Scientist: The target is a phage protein from Gammaproteobacteria, or possibly one domain of it, and the binder is a nanobody. Where do they meet?

Target sequence: MTDQQDDFMTEETLIETVKNQIEDGSPVAVKETLMRLVMTGNPREDAIEMMACALAVEVFDVMKNGAEFNQKRYKENLESLPDMSFMGDE

Starting nanobody: EVQLVESGGGLVQPGGSLRLSCAASDYISNFLLVGWYRQAPGKGREFVAAIFNDGGTEYADSVKGRFTISRDNSKNTVYLQMNSLRAEDTAVYYCAALKTIPVPSTYWGQGTQVTVSS

In silico complex, binder last:
Amino acid sequence: MTDQQDDFMTEETLIETVKNQIEDGSPVAVKETLMRLVMTGNPREDAIEMMACALAVEVFDVMKNGAEFNQKRYKENLESLPDMSFMGDE
Amino acid sequence: EVQLVESGGGLVQPGGSLRLSCAASDYISNFLLVGWYRQAPGKGREFVAAIFNDGGTEYADSVKGRFTISRDNSKNTVYLQMNSLRAEDTAVYYCAALKTIPVPSTYWGQGTQVTVSS
Repeated sequence: MTDQQDDFMTEETLIETVKNQIEDGSPVAVKETLMRLVMTGNPREDAIEMMACALAVEVFDVMKNGAEFNQKRYKENLESLPDMSFMGDE
Repeated sequence: EVQLVESGGGLVQPGGSLRLSCAASDYISNFLLVGWYRQAPGKGREFVAAIFNDGGTEYADSVKGRFTISRDNSKNTVYLQMNSLRAEDTAVYYCAALKTIPVPSTYWGQGTQVTVSS
């Protein structure tokens, strides 16, 4: 097991977190977004990866600013997928 | 509900060391991240260090090399080892945690005072 101590968070961990949200059914927007992306032609794995990016933006903001998780922005960014412009410059 | 309790603060001389603890009332494996923040009088709250669910860590530049964040899941506790303390490290230190289910929420402790003074 390789730990990258200066890395923010692994993609695998963010993906697992999204999968846990899907399984939990909360927030509702997560499961709704998955269904919409799959029904519009995105493979499930690709949909989850895009959703993990939306999560990453919010988690980074919580870490950096010590703020509450911005649930409204998370929902809005999920609803915008597959548009990834909320990432800015990847 | 989720409660975080900081401890380990106190008065220490420059160059000294302290270890802060953040004890959680829930399993810390349920948090995506746990972080330490600090606020000096008259200043805004600033990021100090964070540890993520996957074991990754981040540090503010001002503490890198001097502070180490770690966790012990069996004790539901996150630690901040502070070495080579300086006067500018004087602040109230807060523990915060992010839980992403059932509803993404941030939880905060009450804070513990660290004072570095000769």

Colleague: The site spans helices and neighboring loops, with a hydrophobic patch bordered by polar and acidic residues. Every structure and outcome here is a computed view of the interface, not a measurement. Numbering runs sequentially along each chain, without an antibody scheme. Each trial mutates the best design so far, the parent.

Scientist: The binder's L32, in CDR1, rests against target M9 and V59. After L32V, how well does it bind?

Colleague: Less well than before, by prediction. The variant has no reliable placement on the target, so its contacts are unknown. Valine may be too short to fill leucine's space.

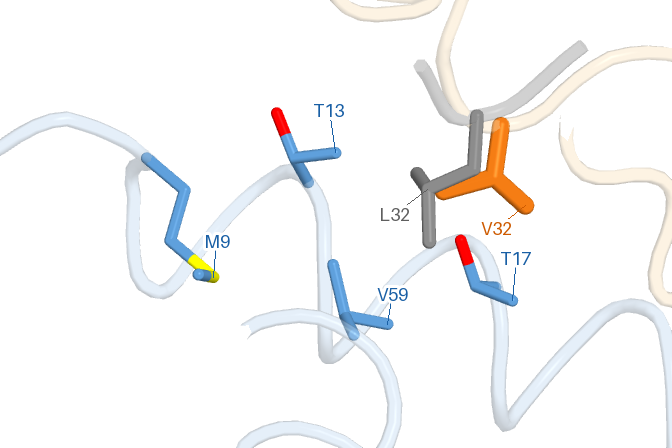
L32V, with the old side chain gray, the new one orange, and target M9, T13, T17 and V59 blue. Each close-up shows one of several predicted models, with close polar atoms joined by dashes; the discussion ignores those that don't recur across predictions.

Scientist: Binder T57 in CDR2 grazes target D7, while L98 in CDR3 packs against target V59, V62 and F69. Is the T57L, L98K variant a weaker or stronger partner?

Colleague: Much weaker, the prediction suggests, with no dependable pose. Putting lysine's charge against hydrophobic side chains is the likely cost, though neither mutation is tried alone.

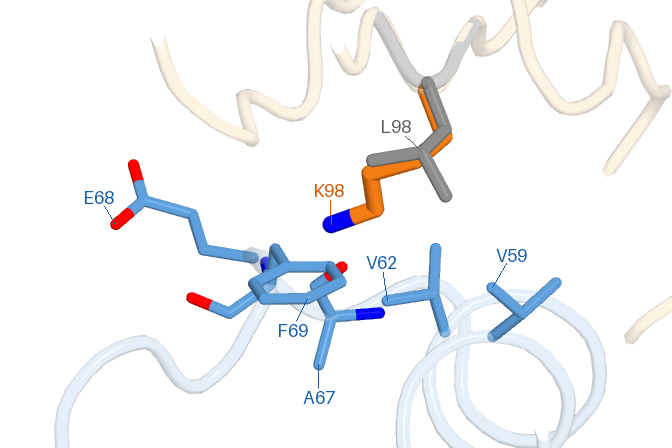
L98K overlaid on the parent's pose, with target V59, V62 and F69.

Scientist: In CDR3, T100 lies against target T17, and its backbone hydrogen-bonds to target Q21. Would T100R hurt how the binder sticks?

Colleague: Yes, it's predicted to hurt badly. No convincing bound arrangement emerges. Perhaps a long, charged arginine cannot fit where the compact threonine sits.

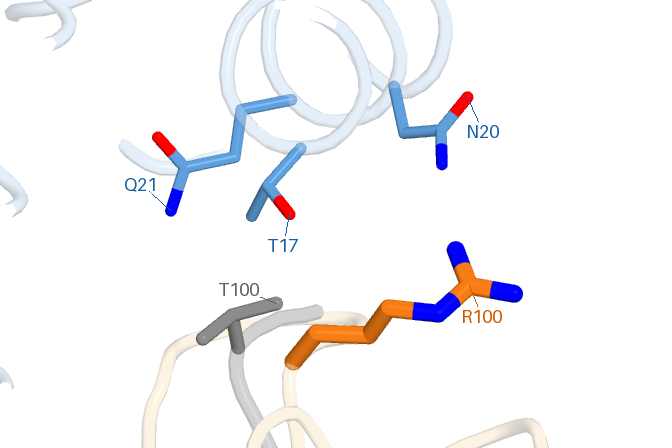
T100R overlaid on the parent's pose, with target T17, N20 and Q21.

Scientist: Further along CDR3, T106 hydrogen-bonds to the backbone of target F69. What's T106W likely to do to binding?

Colleague: It's expected to diminish it sharply. The binder's position becomes uncertain. Tryptophan removes the hydroxyl and probably adds too much bulk beside that target loop.

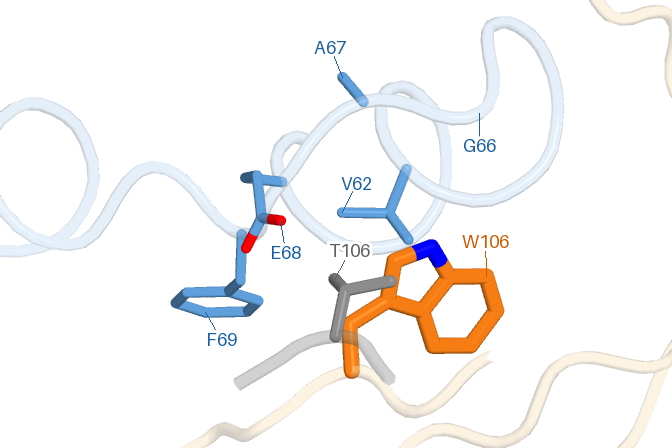
T106W with target V62, G66, A67, E68 and F69.

Scientist: Back to binder L32, against target M9 and V59. How well does the nanobody bind after L32T?

Colleague: Far less well, the prediction says, without a trustworthy pose. Threonine is as short as valine and also polar, which may suit those greasy neighbors even less. The starting design remains the parent.

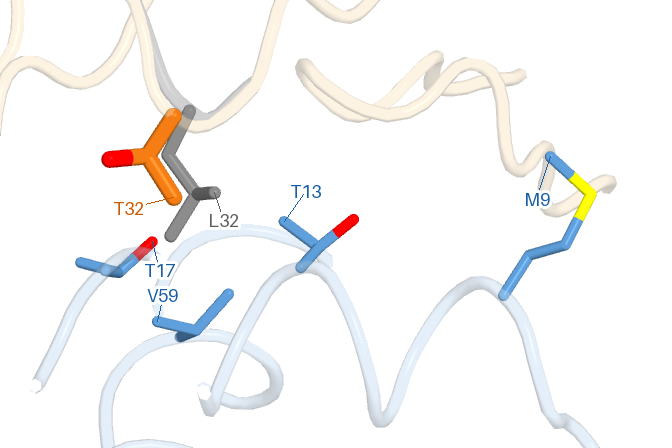
L32T with target M9, T13, T17 and V59.

Scientist: L33 in CDR1 only brushes target V59 and M63. E58 in CDR2 touches target F8 and M63 and hydrogen-bonds to F8's backbone. Do L33F and E58T together make a weaker or stronger partner?

Colleague: Stronger, as modelled, and this becomes the parent. F33 packs against target V59, V62 and M63, while T58 keeps the M63 contact and hydrogen-bonds to target D6. Binder Y37 loses its bond to target V62's backbone. The ring may fill the hydrophobic patch better, and shedding a negative charge near an acidic loop may help, but their contributions can't be separated.

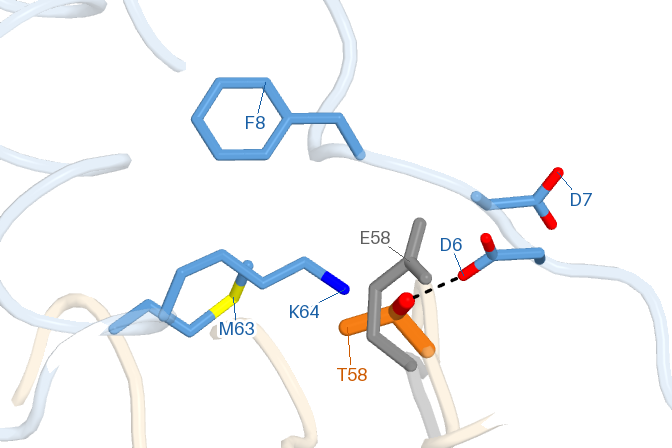
E58T with target D6, D7, F8 and M63.

Scientist: In CDR3, P102 now skims target D24, S26 and P27, and V103 just reaches target Q71. Would P102S with V103T hurt binding?

Colleague: No, no real effect is predicted, so neither is kept. S102's backbone hydrogen-bonds to D24, and T103 bonds to S26 and leans on Q71. Elsewhere, binder K64 meets target Q4, and binder I101 leaves D24. The new hydrogen bonds may merely replace bonds to water.

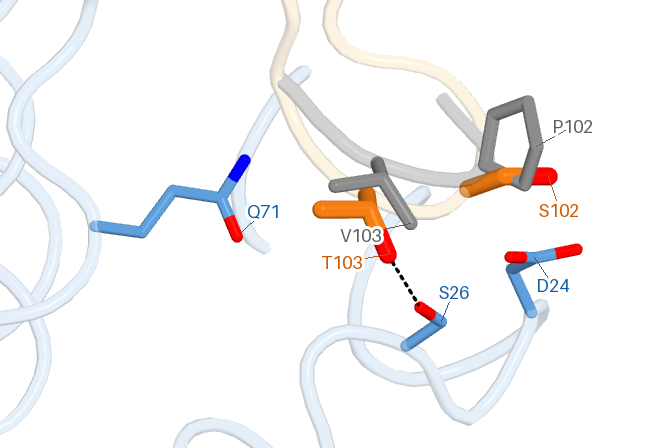
P102S and V103T with target D24, S26 and Q71.

Scientist: D54 in CDR2 hydrogen-bonds to target T10 and T13. What's D54I likely to do?

Colleague: Likely nothing to predicted binding. Isoleucine trades those bonds for packing against T13. Binder L32 also loses target M9, and binder R45 its bond to target G66's backbone. New packing and the removal of charge may offset the losses.

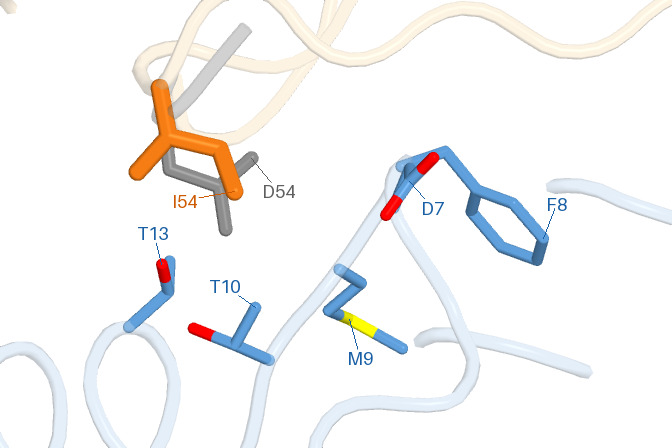
D54I with target F8, M9, T10 and T13.

Scientist: The parent's I101, in CDR3, lies against target N20 and D24. After I101N, how well does it bind?

Colleague: About as well as before, by prediction. Asparagine hardly reaches D24, while the backbone of binder G65 gains a hydrogen bond to target Q4. Isoleucine's packing on this polar surface seems dispensable.

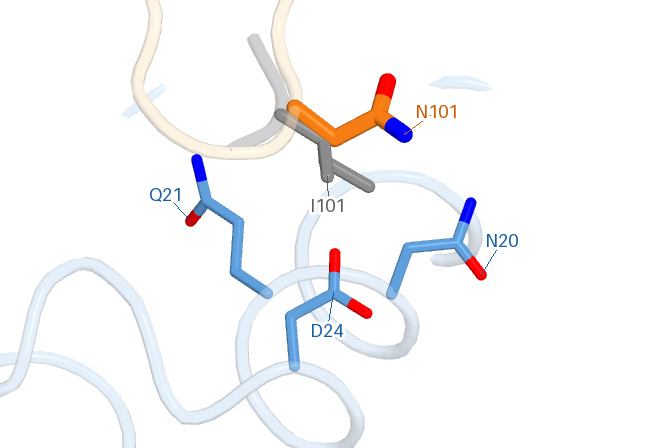
I101N with target N20, Q21 and D24.

Scientist: Binder L32 still touches target M9 and V59 in this parent, which carries F33 and T58. Is the L32T variant weaker or stronger here?

Colleague: Weaker, it appears from the prediction. T32 keeps V59 but loses M9. Binder L98 gains target V62, but binder P104 loses target P27 and its backbone bond to target Q71. A small polar residue here may unsettle CDR3 as well.

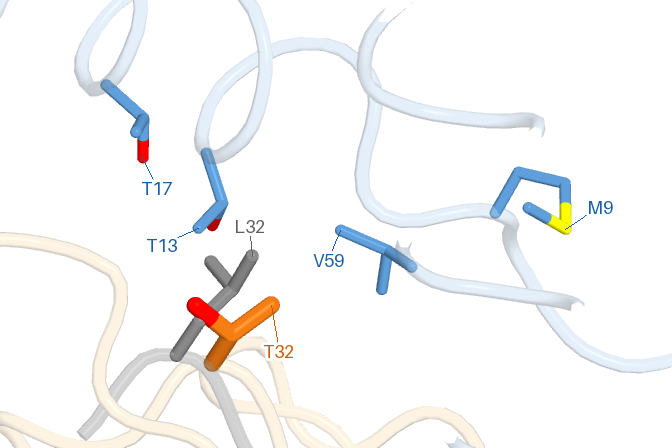
L32T with target M9, T13, T17 and V59.

Scientist: Binder F33 sits on target V59, V62 and M63. Would F33Y hurt its hold?

Colleague: No, it's expected to make little difference. Tyrosine covers the same residues, suggesting that the ring does the work and the hydroxyl is simply tolerated. F33 stays.

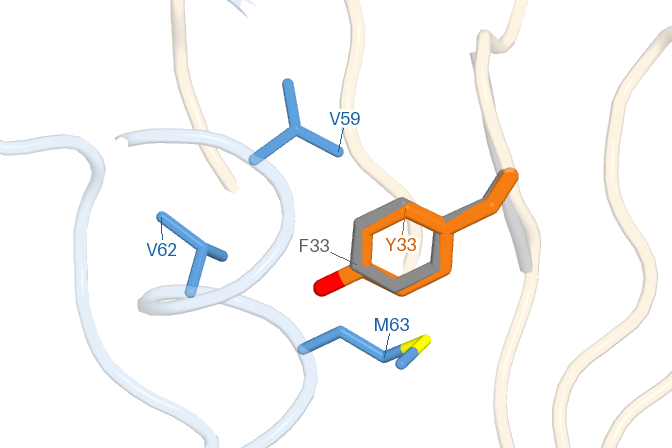
F33Y with target V59, V62 and M63.

Scientist: Binder L32 contacts target M9 and V59, and binder T57 now grazes target D6. What are L32N and T57H likely to do together?

Colleague: Diminish binding, according to the prediction. Yet N32 keeps both neighbors and adds a hydrogen bond to target T17, while H57 brushes target D7. The contacts don't explain the drop. Burying a polar amide could be costly, but T57H may share the blame.

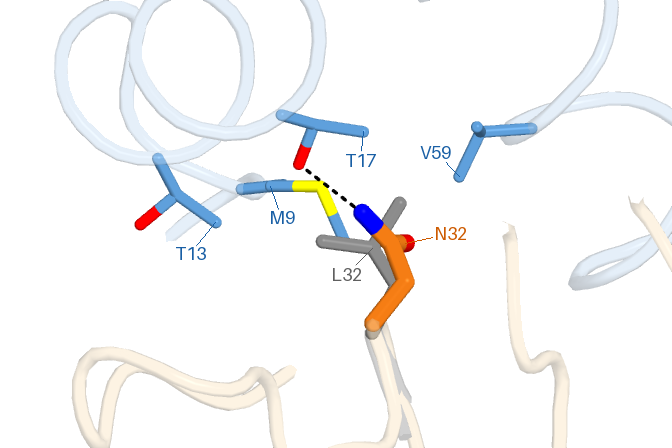
L32N with target M9, T13, T17 and V59.

Scientist: Binder T58 hydrogen-bonds to target D6 and touches target M63. How well does the design bind after T58S?

Colleague: Predicted binding is about the same. Serine preserves both interactions, although binder R45 loses its bond to target G66's backbone. Threonine's methyl group seems to matter little.

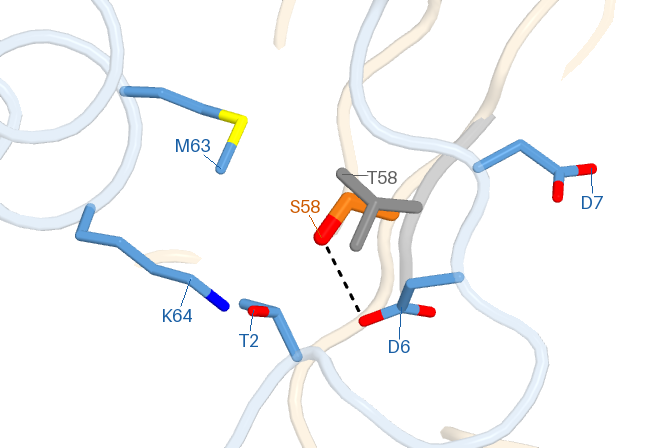
T58S with target D6, D7, M63 and K64.

Scientist: P104 in CDR3 nestles against target P27, F69 and Q71, with its backbone hydrogen-bonded to Q71. Is the P104I variant a weaker or stronger partner?

Colleague: Apparently neither, as modelled. Isoleucine keeps the backbone bond and packs against target F69 and Y74. One nonpolar fit seems to substitute for another, and the parent is unchanged.

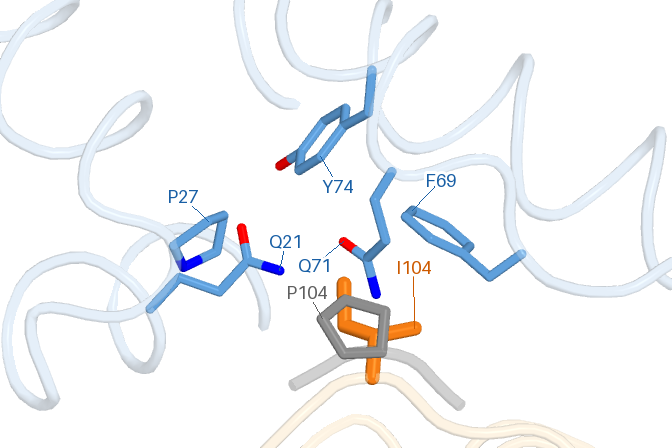
P104I with target P27, F69, Q71 and Y74.

Scientist: Binder D54 still has its hydrogen bonds to target T10 and T13. Would D54N hurt binding?

Colleague: No, it's predicted to help, actually, and it joins the parent. N54 bonds only to T13. Binder Y37 regains target V62's backbone and binder F52 reaches target V59, while binder L32 and R45 lose target M9 and G66, respectively. Asparagine plausibly suits this acidic target by dropping the charge while keeping a hydrogen bond, which isoleucine cannot do.

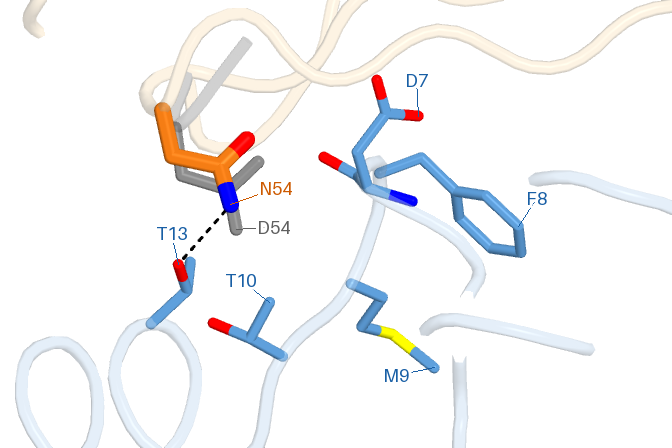
D54N with target D7, T10 and T13.

Scientist: In this parent, binder T106 makes only glancing contact with target V62, A67, E68 and F69. What's T106V likely to do to binding?

Colleague: Likely enhance it, the prediction says, so it's carried forward. V106 packs against V62 and E68, and binder P104 gains packing against target Q71. With threonine's hydrogen bond already gone, swapping hydroxyl for methyl probably improves the fit without tryptophan's bulk.

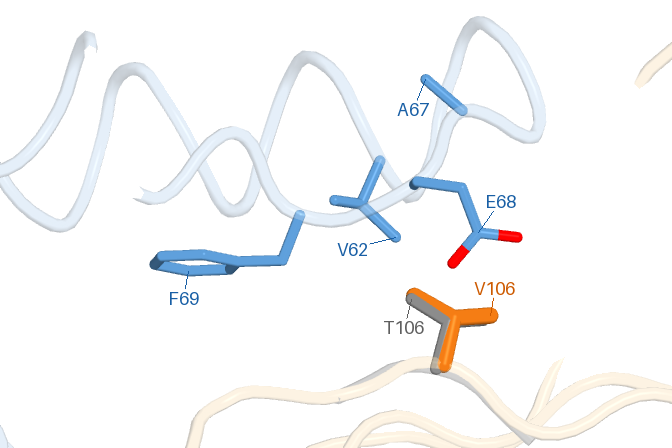
T106V with target V62, A67, E68 and F69.

Scientist: Binder N54 hydrogen-bonds to target T13. After N54S, how well does the nanobody bind?

Colleague: It's expected to bind less well, so N54 stays. Serine only skims target F8 and T13, and binder F47 loses contact with target K64. Though neutral, serine is probably too short to make the bond.

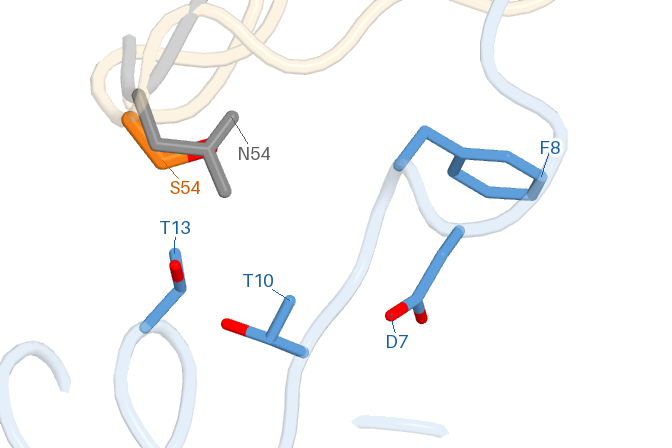
N54S with target D7, F8, T10 and T13.

Scientist: Binder I101 now rests on target Q21 and D24, and binder V106 on target V62 and E68. Is the I101E, V106I variant weaker or stronger?

Colleague: Weaker, by prediction. I106 keeps valine's partners, but E101 puts a negative charge close to D24. Binder T100 loses its backbone bond to Q21, and binder P104 its packing against target P27 and Q71. Repulsion is plausible, since neutral asparagine is tolerated at 101, although extra bulk at 106 could contribute.

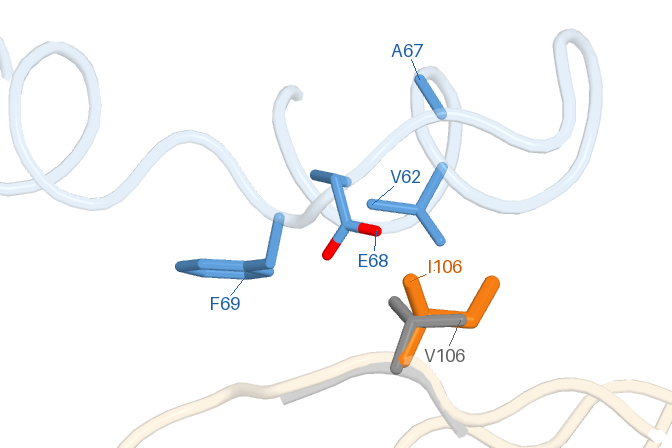
V106I with target V62, A67, E68 and F69.

Scientist: Which design comes out best overall?

Colleague: The one carrying L33F, D54N, E58T and T106V. It's predicted to bind far better than the start, with moderate confidence in the modelled interface.

Final sequence: EVQLVESGGGLVQPGGSLRLSCAASDYISNFLFVGWYRQAPGKGREFVAAIFNNGGTTYADSVKGRFTISRDNSKNTVYLQMNSLRAEDTAVYYCAALKTIPVPSVYWGQGTQVTVSS

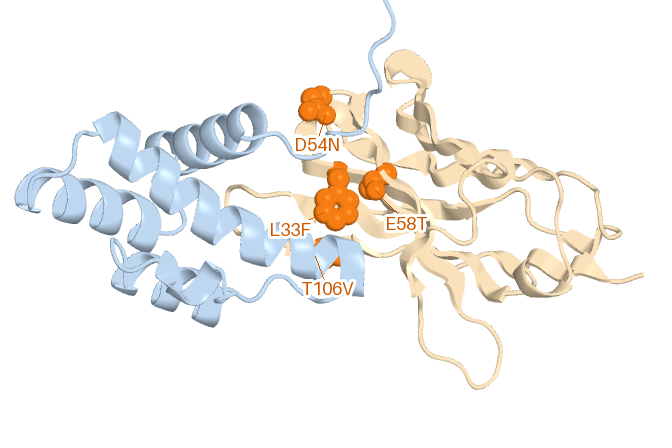
The final complex, with the target pale blue, the binder pale orange, and the L33F, D54N, E58T and T106V side chains as orange spheres.

Scientist: So what does this target want from a binder?

Colleague: The predictions favor nonpolar cover over target V59, V62 and M63. On the binder, that means leucines at 32 and 98, a compact valine at 106, and probably an aromatic ring at 33, whose benefit is seen only together with E58T. Binder Y37, F47, A50 and F52 also surround target M63, with Y37 hydrogen-bonding to the target's backbone, though these positions go untested.

Around that patch, they favor uncharged binder residues: asparagine at 54 to reach target T13, threonine or serine at 58, and threonine at 100 against target T17 and Q21. Binder positions 101 to 104 tolerate some neutral substitutions, but extra hydrogen bonds there bring no predicted gain.

They argue against shorter or polar side chains at binder position 32, serine in place of N54, arginine at 100 and tryptophan at 106. Less certainly, because the mutations come in pairs, they also disfavor lysine at 98 against the hydrophobic patch and an acid at 101 beside target D24.